Reshaping a nanobody against a blue copper domain

A glutamate on one strand of the target meets the starting nanobody through both hydrogen bonding and packing. The target is a blue (type 1) copper domain-containing protein from Acidimicrobiales, and the site is mostly strands, rich in threonine, valine and acidic residues. Every structure and binding effect described here comes from computation, not measurement.

Target: MALASILALGAVGCSDDDGAVDLSKCKSVAPVDGVTELTITGKNMAFDEECFQIEPGAVEITFVNDDSGVTHNLHVTGPGEVNEATPLERGVVTHVLEVDLVEPGTYKYICDPHPKTMKGNLVVGEVPA

Starting nanobody: EVQLVESGGGLVEAGGSLRLSCVASGLTSPLRPMAWFRQVPGQEREFVSHISRGGINTYYADSVKGRFTISRDNAKNAMYLQMNELKPDDTAVYYCAAMSRFSGNIYKPSGYAFWGQGTQVTVSS

A model of the two together, with the target as the first chain:
């Protein structure tokens, strides 16, 4: 089936975008009362953290746009059809995003207007190198 | 169904202290980010403080920073606001609020889905 070859190319596209995740650079965060709480700050066109290593489950992300007058958001995508974002809004503003990251694997987060300089990974569970 | 009930309001002299409590009832699962707002008649509800679901992250309005402390006890489904060095300008009805699972601006009433009925705080000069 010629269509099967095309489907395999779709899977390769995800690998091209992620690059190798160096887990030694990731901040580990343990859940408290079954919820993992993260804070991610956007300032000077950058996220303050670019990798977290966490357990599967409920995750609450506090996104701080600390760039006065600059539009940022936090957009999380990954396994399990996760596709959740905070609204686009000019700083200074703080939003909360609740996501269920139950499927192990690497989830990505970006700022939609600034995806090249504002990006990171949420590494959920144990991901073999 | 989530229901929020505030308590601990009252009359206090300037410089005094009060501790507000908010107890959630009807809750069958999970804890939510919560906040205190306050309102003077004829004005919009004003942000006072926010606490994350697990209690790790706290945020305050500039006008109360250093004087008020938000906390929560998730085993009791309770949130608290310790108010020290109270000023006449702190006089208001104080509301407990909780978020839904949707993304919300922590500083705005529109970010919160559940509200208590309020407790009056009156600070005399």
């Amino acid at each position: 089936m010629a269509l099967a070859s095309i489907l395999a190319l779709g899977a390769v596209g995800c690998s091209d975008d992620d690059g190798a995740v160096d887990l030694s650079k990731c901040k580990s965060v343990a859940p408290v009362d079954g919820v993992t709480e993260l804070t991610i700050t956007g300032k000077n066109m950058a996220f303050d953290e670019e990798c977290f290593q966490i357990e599967p489950g409920a995750v609450e992300i506090t996104f701080v746009n600390d760039d006065s007058g600059v539009t940022h958001n936090l957009h999380v995508t990954g396994p399990g059809e996760v596709n959740e974002a905070t609204p686009l809004e000019r700083g200074v503003v703080t939003h909360v995003l609740e996501v269920d990251l139950v499927e192990p694997g690497t989830y990505k987060y970006i700022c939609d207007p600034h995806p090249k300089t504002m990006k990171g990974n949420l590494v959920v569970g144990e991901v073999p190198a | 169904e989530v229901q929020l009930v505030e308590s601990g309001g009252g009359l206090v002299e300037a410089g005094g202290s009060l501790r507000l409590s908010c107890v959630a009832s009807g809750l069958t699962s999970p804890l939510r980010p919560m906040a205190w707002f306050r309102q003077v008649p004829g004005q919009e509800r004003e942000f006072v403080s926010h606490i994350s679901r697990g209690g790790i992250n706290t945020y305050y309005a500039d006008s109360v920073k250093g004087r008020f402390t938000i906390s929560r006890d998730n085993a009791k489904n309770a949130m608290y606001l310790q108010m020290n060095e109270l000023k006449p300008d702190d006089t208001a009805v104080y509301y407990c609020a909780a978020m839904s699972r949707f993304s919300g601006n922590i500083y705005k009433p529109s970010g919160y889905a559940f509200w208590g009925q309020g407790t009056q705080v009156t600070v005399s000069s």

Numbering runs sequentially along each chain, without an antibody scheme. That glutamate is target Glu37, contacted by Ser52, Gly54 and Ile56 in the binder's CDR2 loop. The binder's CDR3 loop makes backbone hydrogen bonds with target Thr94 and Val96. Each mutant is made from the best binder so far, the incumbent, and compared with it.

1. Is changing glycine 55 to phenylalanine expected to increase affinity? Prediction: no, a decrease is expected. In CDR2, Gly55 only grazes target Glu37, and the mutant cannot be placed reliably on the target. The loop may need glycine's flexibility or lack room for a ring.

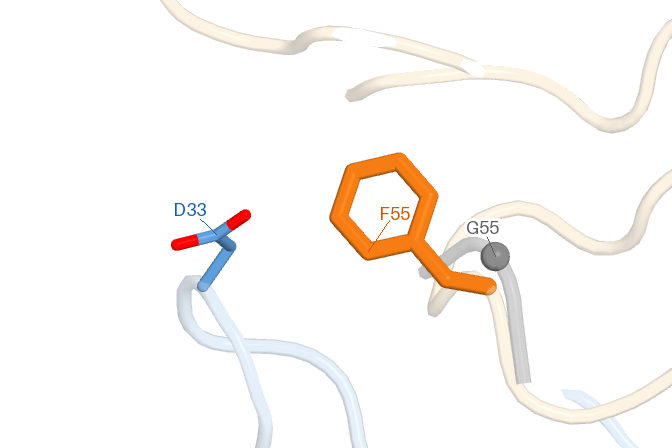
Glycine 55 to phenylalanine, overlaid on the earlier pose near target Asp33, with the old residue gray, the new one orange and the target blue. The close-ups each come from a single predicted structure, whose polar contacts are dashed; the text goes by what most predictions agree on, which may be fewer bonds.

2. Would a mutant with arginine 53 to glutamine and methionine 99 to arginine bind better or worse? Prediction: worse than the incumbent. Binder Arg53 rests against target Val35, makes a backbone hydrogen bond to Glu60 and forms a salt bridge with Glu98; Met99 in CDR3 covers target Val96. No dependable pose emerges. Losing the charge pair could hurt, as could putting a charge against valine.

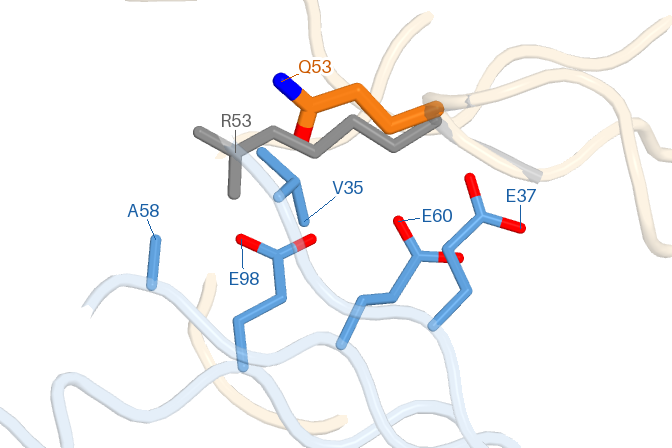
Arginine 53 to glutamine, with target Val35, Glu60 and Glu98.

3. Would glycine 54 to lysine, isoleucine 56 to tyrosine and phenylalanine 102 to serine disrupt binding? Prediction: yes, binding is disrupted. The binder's Gly54 backbone bonds to target Glu37 and its Ile56 leans on the same residue, while Phe102 in CDR3 hardly reaches target Val96. The mutant's placement is uncertain, so crowding around the glutamate is only a possible cause.

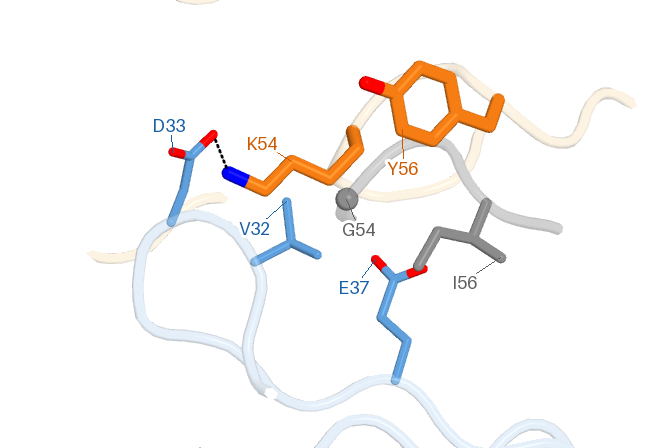
Glycine 54 to lysine and isoleucine 56 to tyrosine, with target Val32, Asp33 and Glu37.

4. Do glycine 55 to arginine, isoleucine 56 to histidine and asparagine 105 to tyrosine strengthen binding? Prediction: no, binding gets weaker. The first two positions lie beside target Glu37, and Asn105 in CDR3 touches target Val93. There is no trustworthy pose to explain the loss, but a positive charge near an acidic patch evidently guarantees nothing.

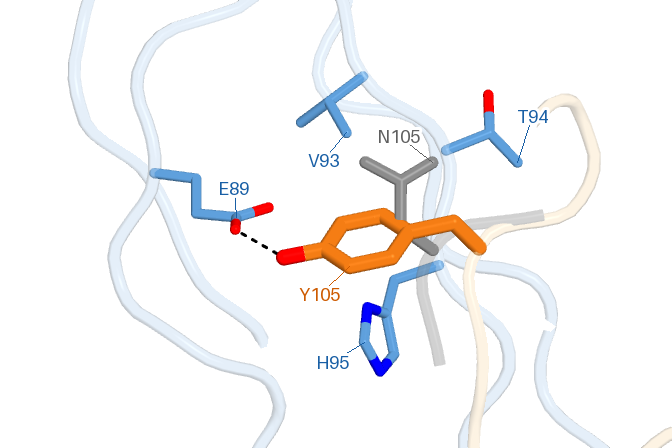
Asparagine 105 to tyrosine, with target Glu89, Val93, Thr94 and His95.

5. Do glycine 55 to isoleucine, tyrosine 59 to threonine and glycine 104 to tyrosine impair binding? Prediction: yes, binding is impaired. Tyr59 in CDR2 lies against target Thr62, and Gly104 in CDR3 pairs backbones with target Val96. The mutant finds no convincing pose. Replacing Gly55 is a suspect, given the first mutant, but these edits cannot be separated.

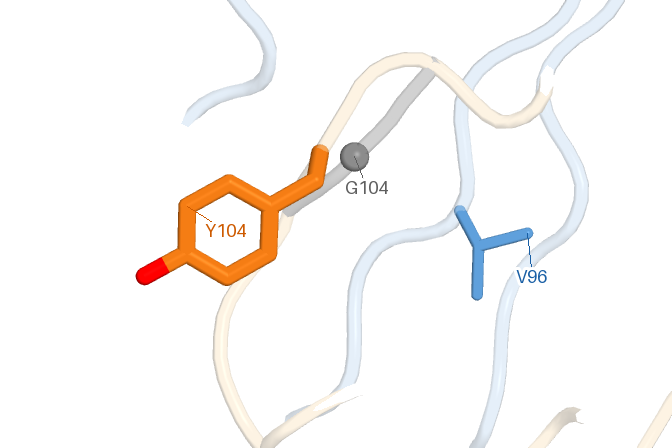
Glycine 104 to tyrosine, with target Val96.

6. Are asparagine 57 to threonine, glycine 104 to tyrosine and tyrosine 107 to glutamine expected to increase affinity? Prediction: yes, a large increase is expected. Binder Tyr104 keeps the backbone bond to target Val96 and adds packing against Thr86, Pro87 and His95, a surface suited to a broad ring. In CDR2, position 57 trades a hydrogen bond to target Thr39 for backbone and side-chain bonds to Glu37. In CDR3, position 107 largely lets go of target Thr94. The new contacts plausibly outweigh that loss, and all three edits enter the incumbent.

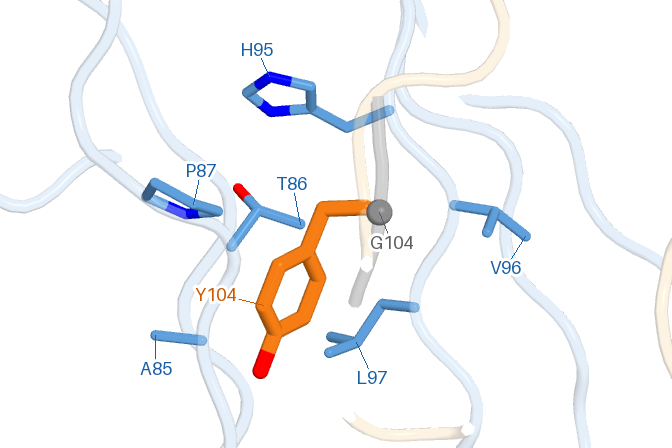
Glycine 104 to tyrosine, with target Thr86, Pro87, His95 and Val96.

7. Would a mutant with serine 52 to glycine and serine 100 to glycine bind better or worse? Prediction: better than the incumbent. Position 52 gives up its hydrogen bond to target Glu37, and position 100 in CDR3 has no lasting contact either way. However, binder Ile56 gains a backbone bond to that glutamate, while binder Arg53 and Tyr59 gain packing on target Glu60 and Val64 respectively. Smaller residues may let the loops settle closer. Both edits are kept.

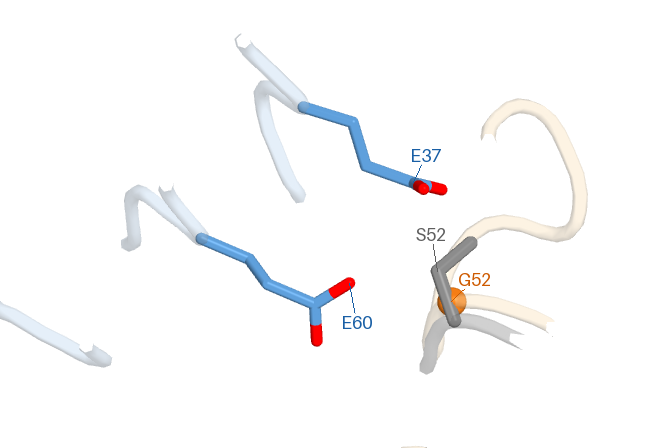
Serine 52 to glycine, with target Glu37 and Glu60.

8. Would glycine 55 to valine, serine 103 to arginine and tyrosine 104 to serine disrupt binding? Prediction: yes, severely. Where binder Ser103 only brushes target Val96, arginine forms a salt bridge with target Glu84, bonds to the Ala85 backbone and packs against Ala85 and Leu97. Positions 55 and 104 keep their backbone bonds, but the ring's packing disappears and binder Gly54 loses its bond to target Glu37. These losses seem to outweigh the gains.

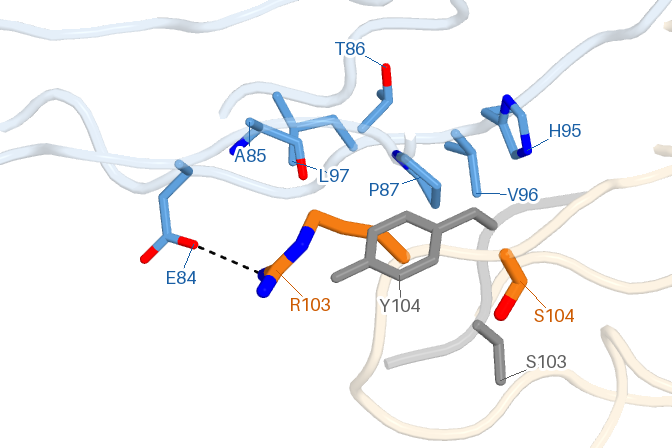
Tyrosine 104 to serine and serine 103 to arginine, with target Glu84, Ala85, Pro87, His95 and Leu97.

9. Do tyrosine 59 to phenylalanine and asparagine 105 to glutamate strengthen binding? Prediction: yes, they strengthen it. Without its hydroxyl, the ring at 59 still covers target Thr62 and Val64 and also reaches Thr94, whose methyl group suits a nonpolar partner. Position 105 exchanges packing on target His95 for a seemingly unfavorable place near the like-charged Glu89. Meanwhile, Arg32 in CDR1 gains a salt bridge with target Glu98. Both edits carry forward, their separate contributions unknown.

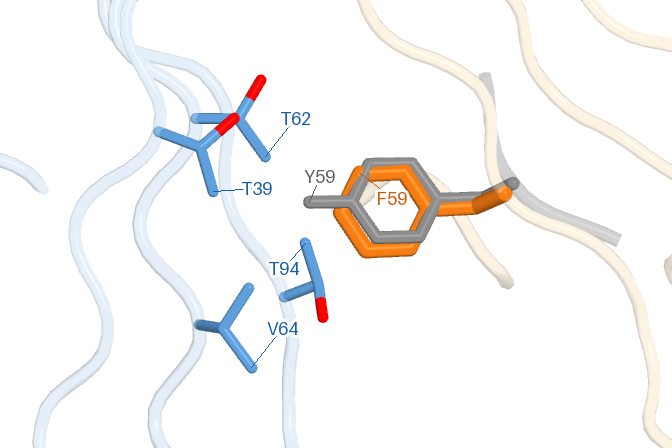
Tyrosine 59 to phenylalanine, with target Thr39, Thr62, Val64 and Thr94.

10. Do glycine 52 to serine, phenylalanine 59 to tyrosine and tyrosine 104 to glycine impair binding? Prediction: yes, greatly. Binder Ser52 recovers its bond to target Glu37, but binder Ile56 loses its own. The ring at 59 retreats to target Thr62 alone, and position 104 retains only its backbone pairing. Framework Asn74 also loses a hydrogen bond to target Asp33. Reduced packing in both loops probably contributes.

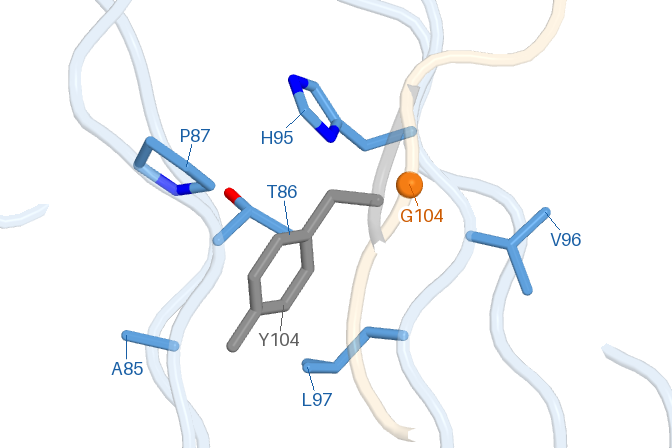
Tyrosine 104 to glycine, with target Thr86, Pro87, His95 and Val96.

11. Are phenylalanine 59 to valine and tyrosine 104 to valine expected to increase affinity? Prediction: no, a decrease is expected. Binder Val59 loses steady contact with the target, and Val104 reaches target Pro87 and His95 but misses Thr86. The backbone bond between binder Ile106 and target Thr94 goes too. Valine is hydrophobic, but apparently too short to replace both rings.

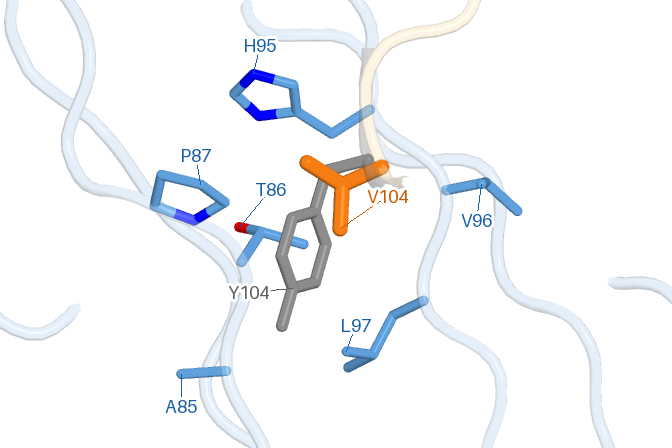
Tyrosine 104 to valine, with target Thr86, Pro87 and His95.

12. Would a mutant with phenylalanine 59 to threonine and serine 103 to proline bind better or worse? Prediction: neither, about the same. Binder Thr59 loses the ring's contacts, whereas Pro103 settles against target Thr86, Pro87 and Leu97, and binder Phe102 gains packing on target Val96 and Leu97. Binder Arg53 gains a salt bridge with target Glu60 as CDR1 releases target Glu98. Gains and losses appear to cancel, and the incumbent stays.

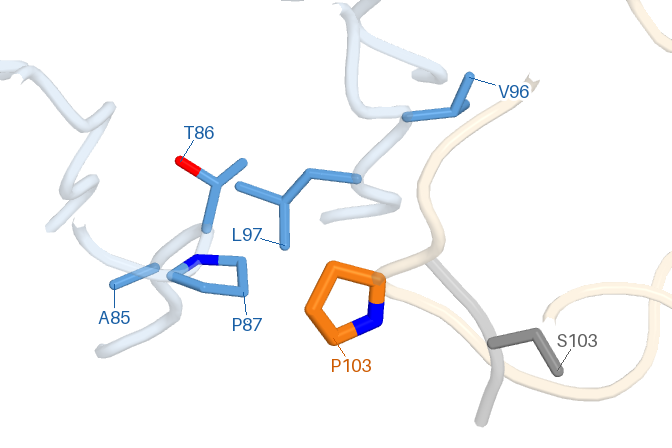
Serine 103 to proline, with the old binder overlaid on the new pose near target Thr86, Pro87 and Leu97.

13. Would changing lysine 108 to arginine disrupt binding? Prediction: no, binding looks undisturbed. Lys108 in CDR3 has no persistent partner, while arginine forms a salt bridge with target Glu89. That brings no clear benefit, perhaps because pairing charges costs them favorable contact with water. The edit is not kept.

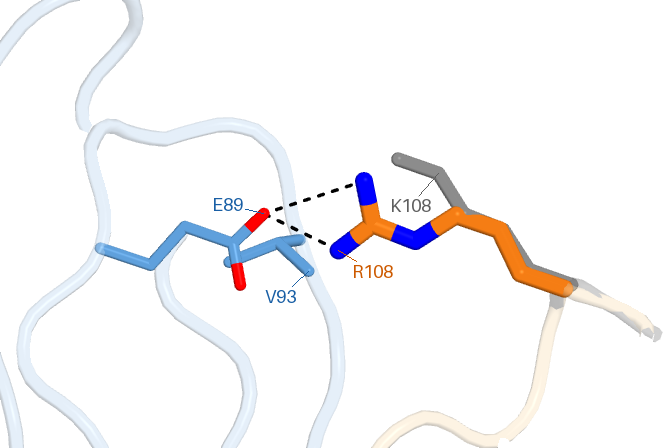
Lysine 108 to arginine, with target Glu89 and Val93.

14. Do glycine 54 to histidine and glutamate 105 to isoleucine strengthen binding? Prediction: no, binding gets much weaker. Isoleucine removes the like charge near target Glu89, yet no reliable complex emerges. Histidine may distort the CDR2 backbone where Gly54 bonds to target Glu37, although either edit could contribute.

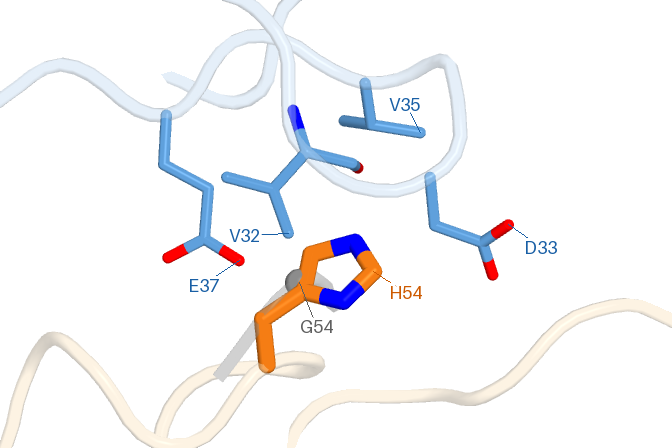
Glycine 54 to histidine, with target Val32, Asp33, Val35 and Glu37.

15. Does changing glycine 111 to serine impair binding? Prediction: no, it improves binding. Neither residue at this CDR3 position holds a target contact, but binder Glu105 now packs against target Val93 and His95. The effect looks indirect: serine is less flexible than glycine and may steady the loop. This mutant becomes the incumbent.

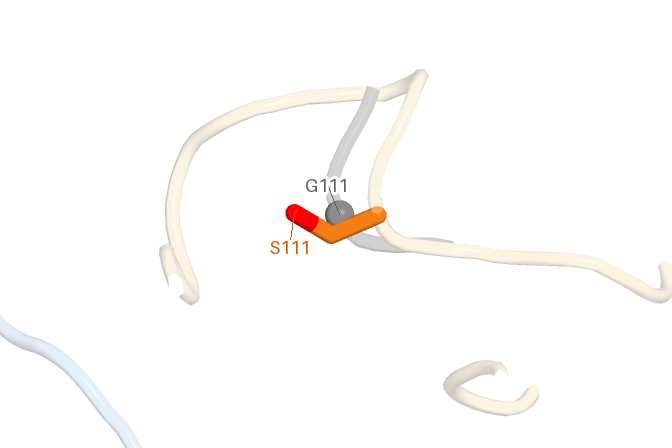
Glycine 111 to serine, with no target residue near enough to draw.

16. Are arginine 53 to glutamate and glycine 54 to leucine expected to increase affinity? Prediction: no, a large decrease is expected. The first edit reverses a charge that pairs with target Glu98 and lies beside Glu60; the second adds bulk where the backbone bonds to target Glu37. Repulsion and crowding are both plausible, though the pose is too uncertain to show either.

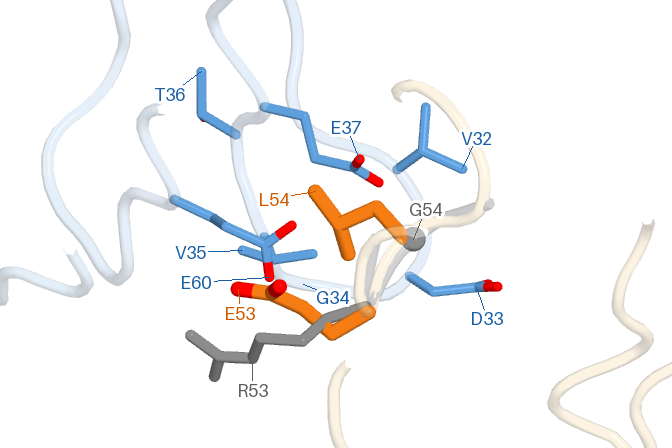
Arginine 53 to glutamate and glycine 54 to leucine, overlaid on the earlier pose near target Val35, Glu37 and Glu60.

17. Would a mutant with glycine 54 to arginine and tyrosine 104 to asparagine bind better or worse? Prediction: far worse than the incumbent. The binder loses both a glycine that bonds to target Glu37 and the ring that covers target Thr86, Pro87 and His95. With no credible pose, we can only infer that one position becomes too bulky, the other too small and polar, or both.

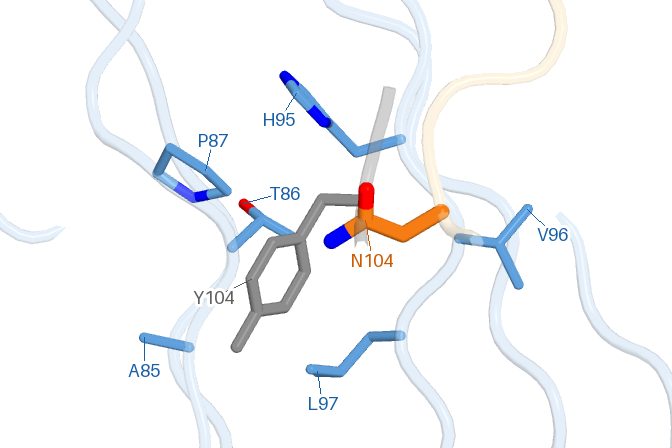
Tyrosine 104 to asparagine, with target Thr86, Pro87 and His95.

18. Would glycine 52 to serine and tyrosine 104 to glycine disrupt binding? Prediction: yes, severely. Binder Ser52 again bonds to target Glu37, but binder Gly55 loses its backbone bond there and Ile56 leaves target Val32. Position 104 keeps its backbone pairing and loses its packing. This resembles the tenth mutant with Phe59 left intact, so these two reversions together suffice for a large predicted loss.

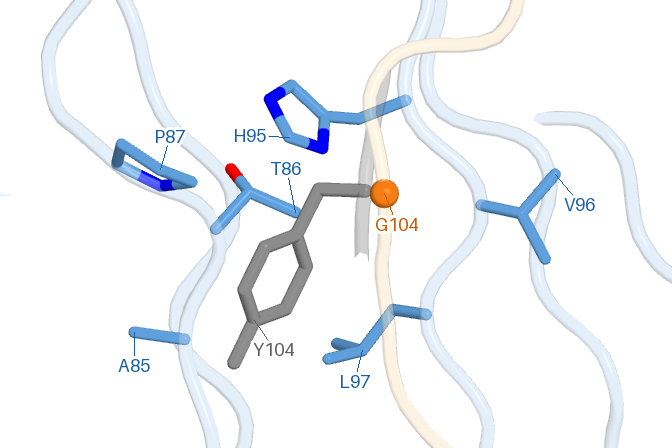
Tyrosine 104 to glycine, with target Thr86, Pro87, His95 and Val96.

The best design overall is the fifteenth mutant: EVQLVESGGGLVEAGGSLRLSCVASGLTSPLRPMAWFRQVPGQEREFVSHIGRGGITTFYADSVKGRFTISRDNAKNAMYLQMNELKPDDTAVYYCAAMGRFSYEIQKPSSYAFWGQGTQVTVSS

It carries Gly52, Thr57, Phe59, Gly100, Tyr104, Glu105, Gln107 and Ser111. Its interface is modelled with confidence, and it is predicted to bind far better than the starting nanobody.

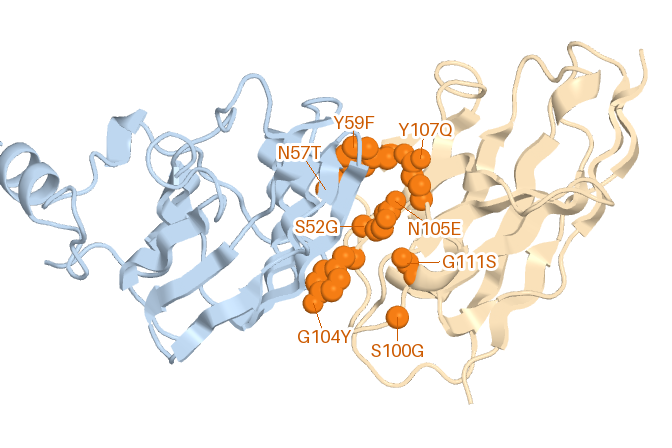
The whole final complex, with the target pale blue, the binder pale orange and side chains that differ from the start as orange spheres.

What, then, does this target want? Around target Glu37, the predictions favor a compact CDR2 that offers backbone hydrogen bonds from binder positions 54 to 57, with glycines at 52, 54 and 55 and a threonine hydroxyl at 57. They favor a positive Arg53, which joins binder Arg32 in pairing with target Glu98. They also favor aromatic rings: Tyr104 against target Thr86, Pro87 and His95, and Phe59 across target Thr62, Val64 and Thr94, although packing elsewhere may compensate for the latter. Binder positions 104 and 106 pair backbones with the target strand, nonpolar Met99 and Ile106 cover target Val96, and binder Ser111 appears to help from outside the interface.

Most of these preferences are inferred from combined edits. Within that limit, the predictions argue against adding side chains at binder positions 54 or 55, removing the positive charge at 53, shrinking the ring at 104, or counting on a new salt bridge to repay lost packing and backbone bonds.